Redesigning a minibinder for an Acinetobacter VRR-NUC protein

The target is a VRR-NUC domain-containing protein from Acinetobacter.

Target sequence: MTRFKTKIKALDLRDPVLTKTGPKRKRIYDRTERSALGLPPLEDDLQMDVMLECDYIKYKNNPVSKYLHHSPNGGYRGKQEAVRFKKMGTKKGFPDLFLFISNGVFKGLFIEMKSGTNTTTPEQKEMHRLLNEEGYKVVVCYTVQGAINAIKDYLNIKIK

Starting binder: MAEELEKNVRELARIAERSGDPETLLQMYESISSRLASAGRFAERRLSGEERERIKDVVLKLQKLVEERIKELKEEVERRARQ

Nothing here is measured in a lab: every structure and outcome is a computer prediction.

Step 1. K7R/A39V/F42M changes three binder residues. In helix 2, A39 rests on target A36 and F42 on target T32 and A36, while K7 in helix 1 has no steady contact. Our calculations indicate that the trio disfavors complex formation, so the starting design remains the incumbent. The variant cannot be placed reliably on the target, leaving the cause open.

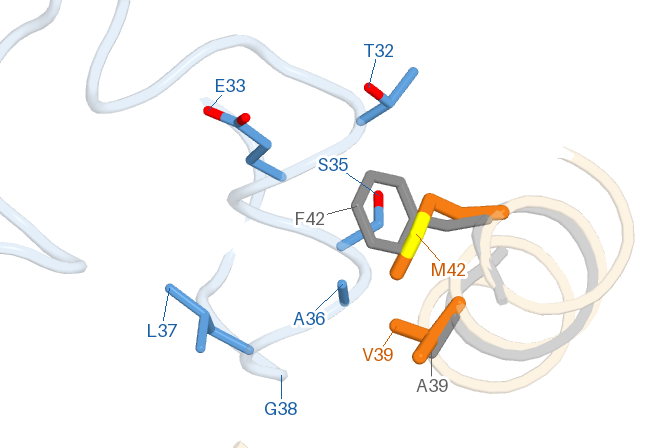
F42M and A39V near target T32 and A36, laid onto the earlier pose, with old side chains gray, new ones orange and target residues blue. Here and below, any dashes link polar atoms that lie close in one sampled model; the text follows the consensus of the predictions, so the two can differ.

Step 2. L5M replaces a helix 1 leucine that leans on target L37. It seems not to matter for predicted binding and is not kept. The binder shifts and M5 reaches target A36 as well as L37, suggesting that either greasy side chain serves.

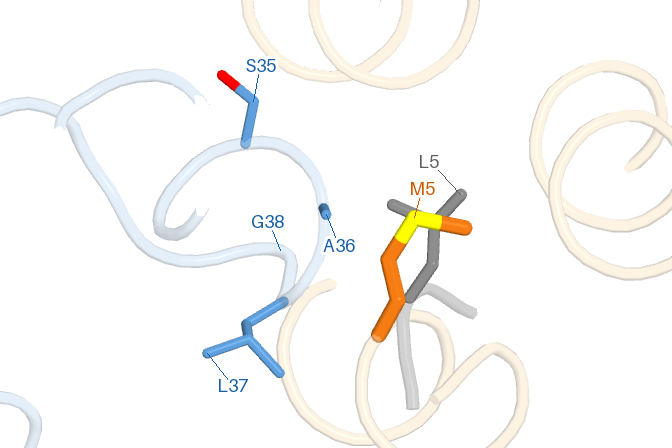
L5M beside target A36 and L37.

Step 3. R35N shortens a helix 2 arginine that lies against target S35 and P41 and hydrogen-bonds to target S35 and the L39 backbone. In the prediction it helps binding greatly, making this the incumbent. N35 only grazes target S35, L39, P40 and P41, but binder M1 now meets target L37, binder L5 meets target A36, and binder R46 forms a salt bridge with target D30. Removing bulk may let the surrounding surfaces fit better.

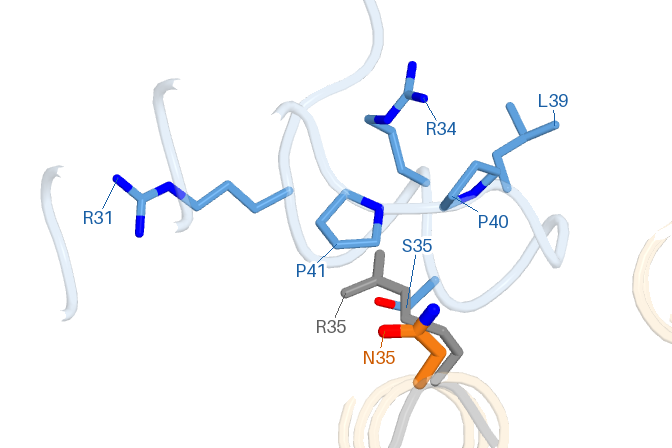
R35N among target S35, L39, P40 and P41.

Step 4. L12V trims a helix 1 leucine that sits on target P40. The target is expected to find this an essentially unchanged partner, and leucine stays. Valine still reaches P40, so the extra carbon appears dispensable.

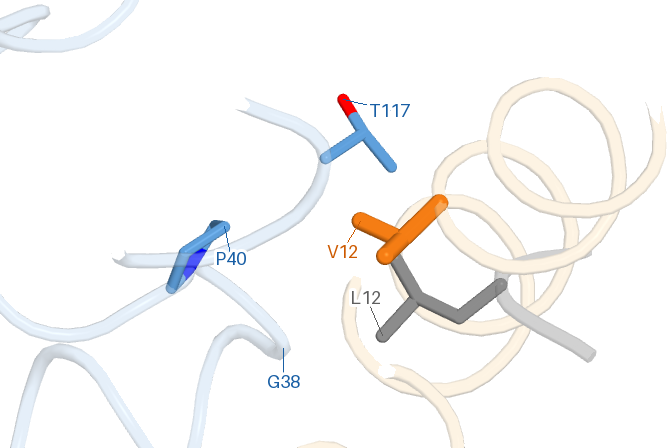
L12V near target G38, P40 and T117.

Step 5. N8R/N35R/V58A replaces N8 in helix 1, which hydrogen-bonds to the target L37 backbone and touches target G38, along with the lightly engaged N35 and V58, a helix 3 residue without steady contact. Calculations indicate that the set strongly disfavors complex formation, and it is dropped. No dependable arrangement emerges. Undoing step 3 could explain this, though the other replacements may contribute.

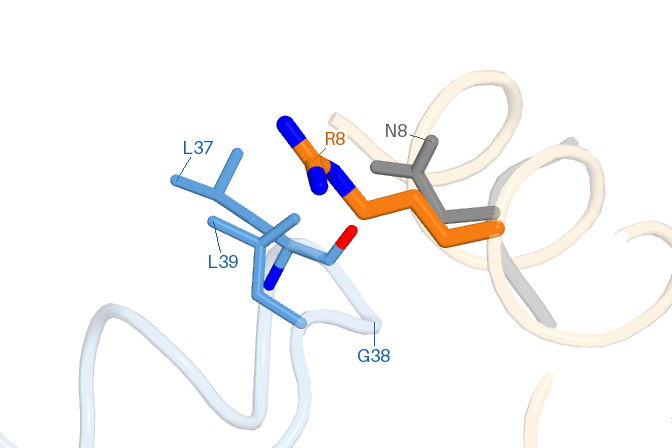
N8R on the earlier pose, beside target L37, G38 and L39.

Step 6. N8Y/S38Q/F42N alters the backbone-bonding N8 and two helix 2 residues: S38, which brushes target S35, and F42, which now covers target T32, E33 and A36. Predicted binding suffers badly, so the incumbent stands. The model finds no convincing fit. Losing the N8 hydrogen bond is one possible cause, but it is not isolated.

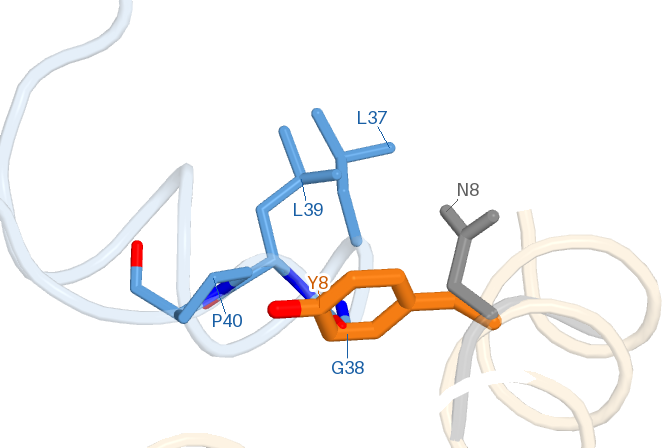
N8Y on the earlier pose, near target L37 through P40.

Step 7. M28F replaces a helix 2 methionine nestled against target T117 and Y142. It seems to hurt modelled binding severely and is discarded. F28 keeps both partners and adds target T119, but binder M1, L5 and T24 lose their respective contacts with target L37, A36 and Y142. The rigid ring probably disturbs a fit that flexible methionine allows.

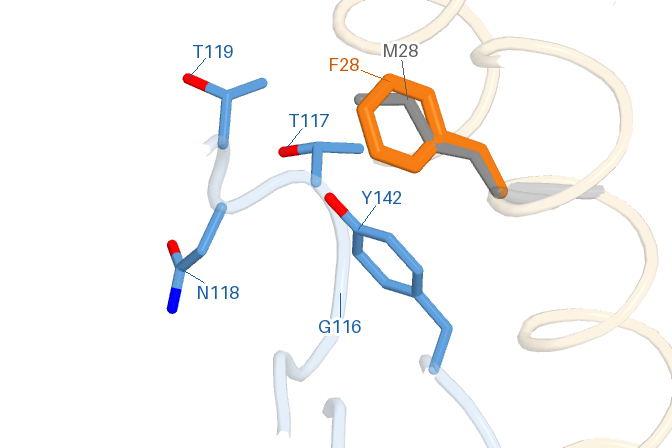
M28F by target T117, T119 and Y142, with the old binder laid onto the new pose.

Step 8. F42N alone removes the ring covering target T32, E33 and A36. The target is predicted to find this much the same partner, and F42 stays. N42 only skims the surface. As the binder shifts, some helix 1 contacts go, while the backbones of its S38 and A39 hydrogen-bond to target S35, perhaps compensating. This replacement alone therefore seems unlikely to explain step 6.

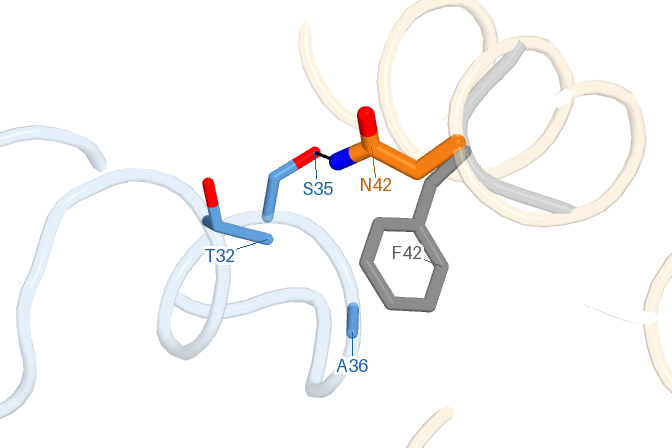
F42N by target T32, S35 and A36, with the old binder laid onto the new pose.

Step 9. F42Y adds a hydroxyl to that same ring over target T32, E33 and A36. Our calculations indicate that it is neutral toward complex formation, leaving the incumbent in place. Y42 keeps all three contacts, and the hydroxyl apparently adds little.

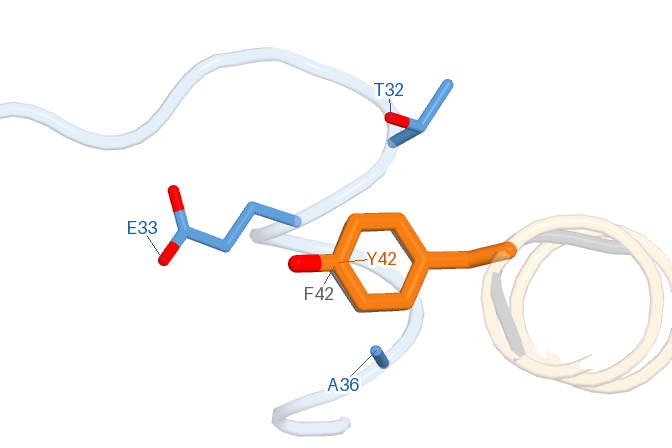
F42Y by target T32, E33 and A36, with the old binder laid onto the new pose.

Step 10. M1P/N8G/L12E changes the terminal M1, which touches target L37, the backbone-bonding N8, and L12, which rests on target P40. The combination seems very harmful to predicted binding and is set aside. No trustworthy complex results. Glycine may loosen helix 1 and forfeit a hydrogen bond, while glutamate would put charge against a nonpolar ring.

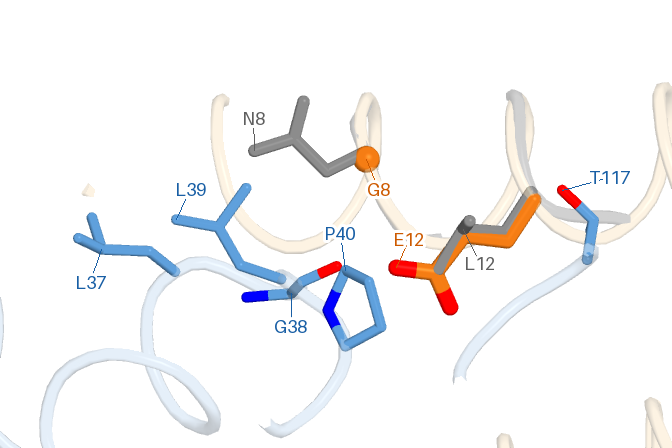
L12E and N8G on the earlier pose, near target L37, G38 and P40.

Step 11. Q27V/M28F/N35L reworks helix 2, where Q27 hydrogen-bonds to the backbone of target V140 and Y142, M28 meets target T117 and Y142, and N35 makes glancing contacts. Computed binding falls sharply, and nothing is kept. The binder's placement is uncertain. M28F is already costly alone, and valine cannot supply glutamine's side-chain hydrogen bonds, which may compound the damage.

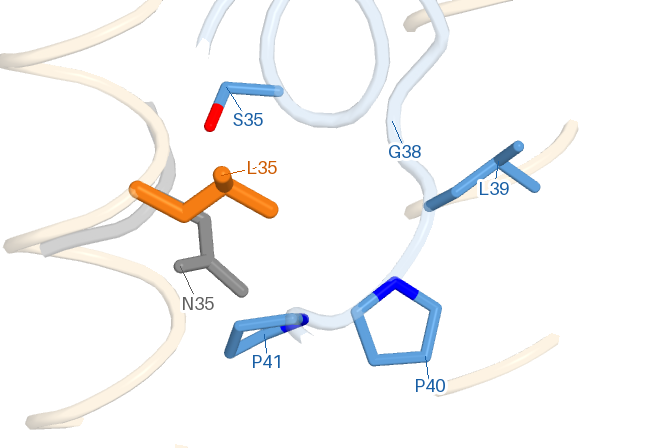
N35L on the earlier pose, near target S35, L39, P40 and P41.

Step 12. N8R/M28L/S38A replaces the binder's link to the target L37 backbone, its methionine on target T117 and Y142, and its light touch on target S35. The target is expected to find this a far looser partner, so the incumbent holds. Without a reliable structure, blame is hard to assign, though N8 is again among the residues changed.

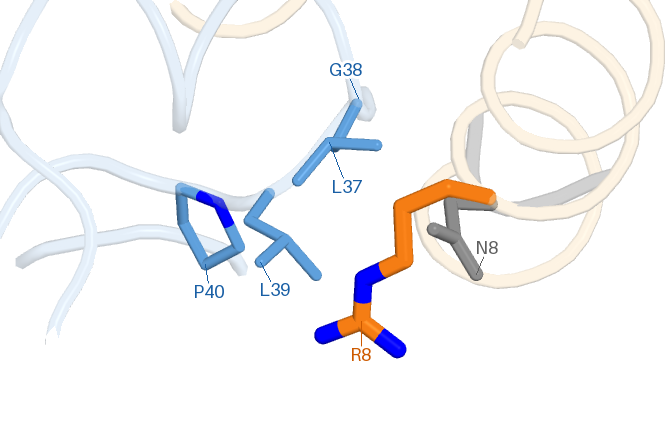
N8R on the earlier pose, beside target L37 through P40.

Step 13. L25A/M28R/N35R changes three helix 2 residues: L25, with no steady target contact, M28, on target T117 and Y142, and N35, near target P40. Calculations indicate that this heavily disfavors complex formation, and it is dropped. The model settles on no clear placement. Restoring R35 probably costs the earlier gain, and charge at position 28 may also be unwelcome.

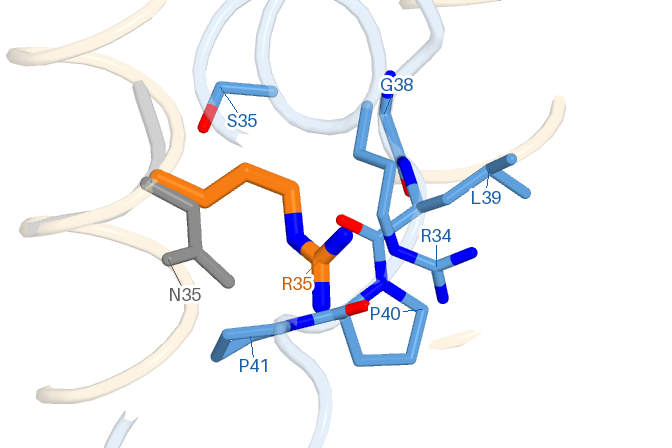
N35R on the earlier pose, near target S35, L39, P40 and P41.

Step 14. S31I replaces a helix 2 serine that sits against target Y142 and hydrogen-bonds to its backbone. This seems to hurt predicted binding greatly, so serine stays. No credible fit is found. Isoleucine lacks the hydroxyl and is probably too bulky for so close an approach.

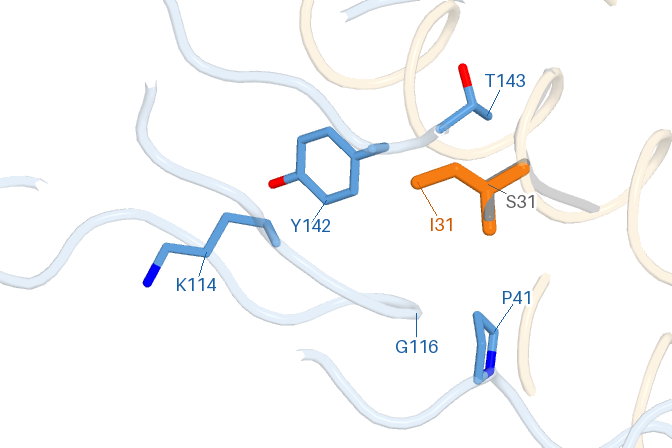
S31I on the earlier pose, near target P41, Y142 and T143.

Step 15. L5Q puts an amide where leucine contacts target A36 and L37. Modelled binding weakens, and the replacement is not kept. Q5 retains both contacts, and binder V9 gains one with target G38, so lost contacts are not the explanation. Since methionine is tolerated, this patch may prefer a nonpolar neighbor.

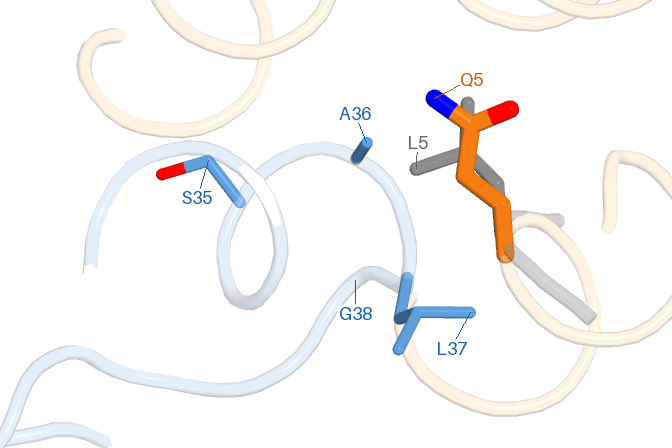
L5Q beside target A36, L37 and G38.

Step 16. L12Q/I15K/S19I changes L12 and I15 in helix 1, which rest on target P40 and T117 respectively, and S19, a loop residue without steady contact. The target is predicted to find this a tighter partner, and it becomes the incumbent. Q12 keeps P40 and hydrogen-bonds to the target G38 backbone, K15 keeps T117, and I19 grazes target T119. The binder shifts, bringing its N8 against target L39 and lifting its M1 and L5 away. The new hydrogen bond may help, but no single replacement can take the credit.

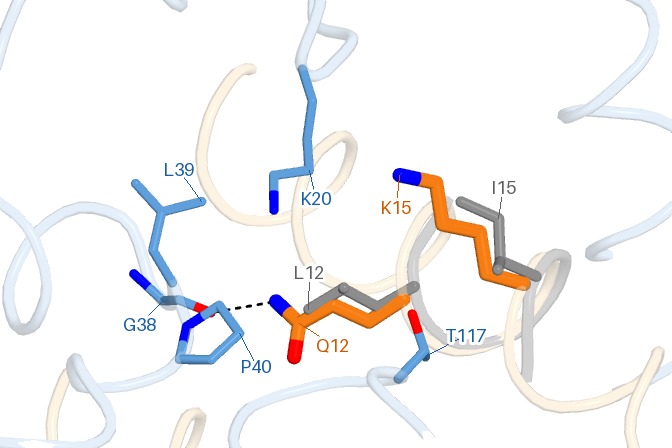
L12Q and I15K by target G38, P40 and T117, with the old binder laid onto the new pose.

Step 17. Q12L/K15R/S38G replaces Q12, bonded to target G38, K15, on target T117, and S38, now against target S35. Our calculations indicate that the set disfavors complex formation, so it is discarded. L12 touches target P40 without the hydrogen bond, the other two new residues make only faint contact, and binder E4 leaves target L37 as the binder moves. The lost bond and a helix-loosening glycine are both plausible causes.

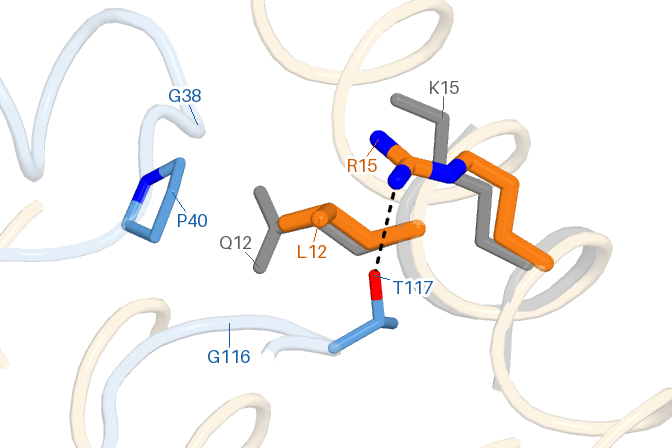
Q12L and K15R by target G38, P40 and T117, with the old binder laid onto the new pose.

Step 18. R14A/Y29L/E30D changes R14 in helix 1, which brushes target D12, and two helix 2 residues: Y29, against target F4, and E30, just reaching target T143. It seems to hurt predicted binding, and the incumbent stands. A14 and L29 have no steady contacts, D30 remains marginal, and a shift returns binder L5 to target L37. Losing the aromatic pairing with F4 may matter, though it is not tested alone.

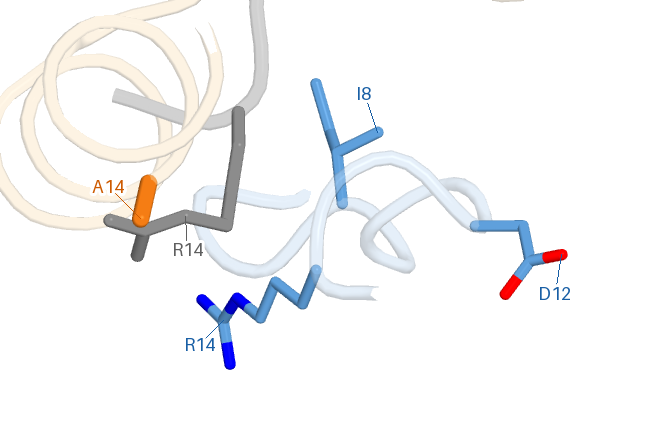
Binder R14A near target I8, D12 and R14.

The best design comes from step 16. It carries L12Q/I15K/S19I/R35N and is predicted to bind far better than the start.

Final binder: MAEELEKNVREQARKAERIGDPETLLQMYESISSNLASAGRFAERRLSGEERERIKDVVLKLQKLVEERIKELKEEVERRARQ

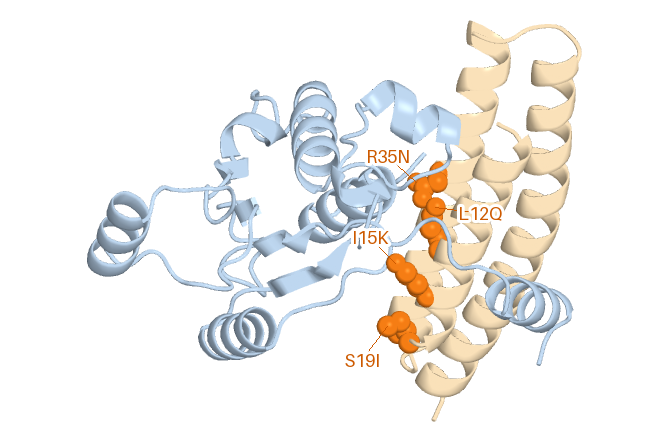
The final complex, with the target pale blue, the binder pale orange and side chains that differ from the start as orange spheres.

The predictions favor a binder that offers amide side chains to exposed target backbone: N8 to target L37, Q12 to target G38, and Q27 to target V140 and Y142. Every variant that replaces one of these fares worse, though always alongside other changes. Around target Y142, the predictions favor flexible methionine at binder position 28 and small serine at 31. At binder position 35, asparagine in place of arginine gives the clearest computed gain despite making less direct contact.

Nonpolar contacts complete the modelled interface, with binder A13, Y29 and L65 gathered on target F4, and binder F42 on target T32 and A36. Position 42 is forgiving, accepting tyrosine or asparagine. The predictions argue against phenylalanine at 28, isoleucine at 31, arginine at 35, and glutamine at 5 when that position faces target A36 and L37.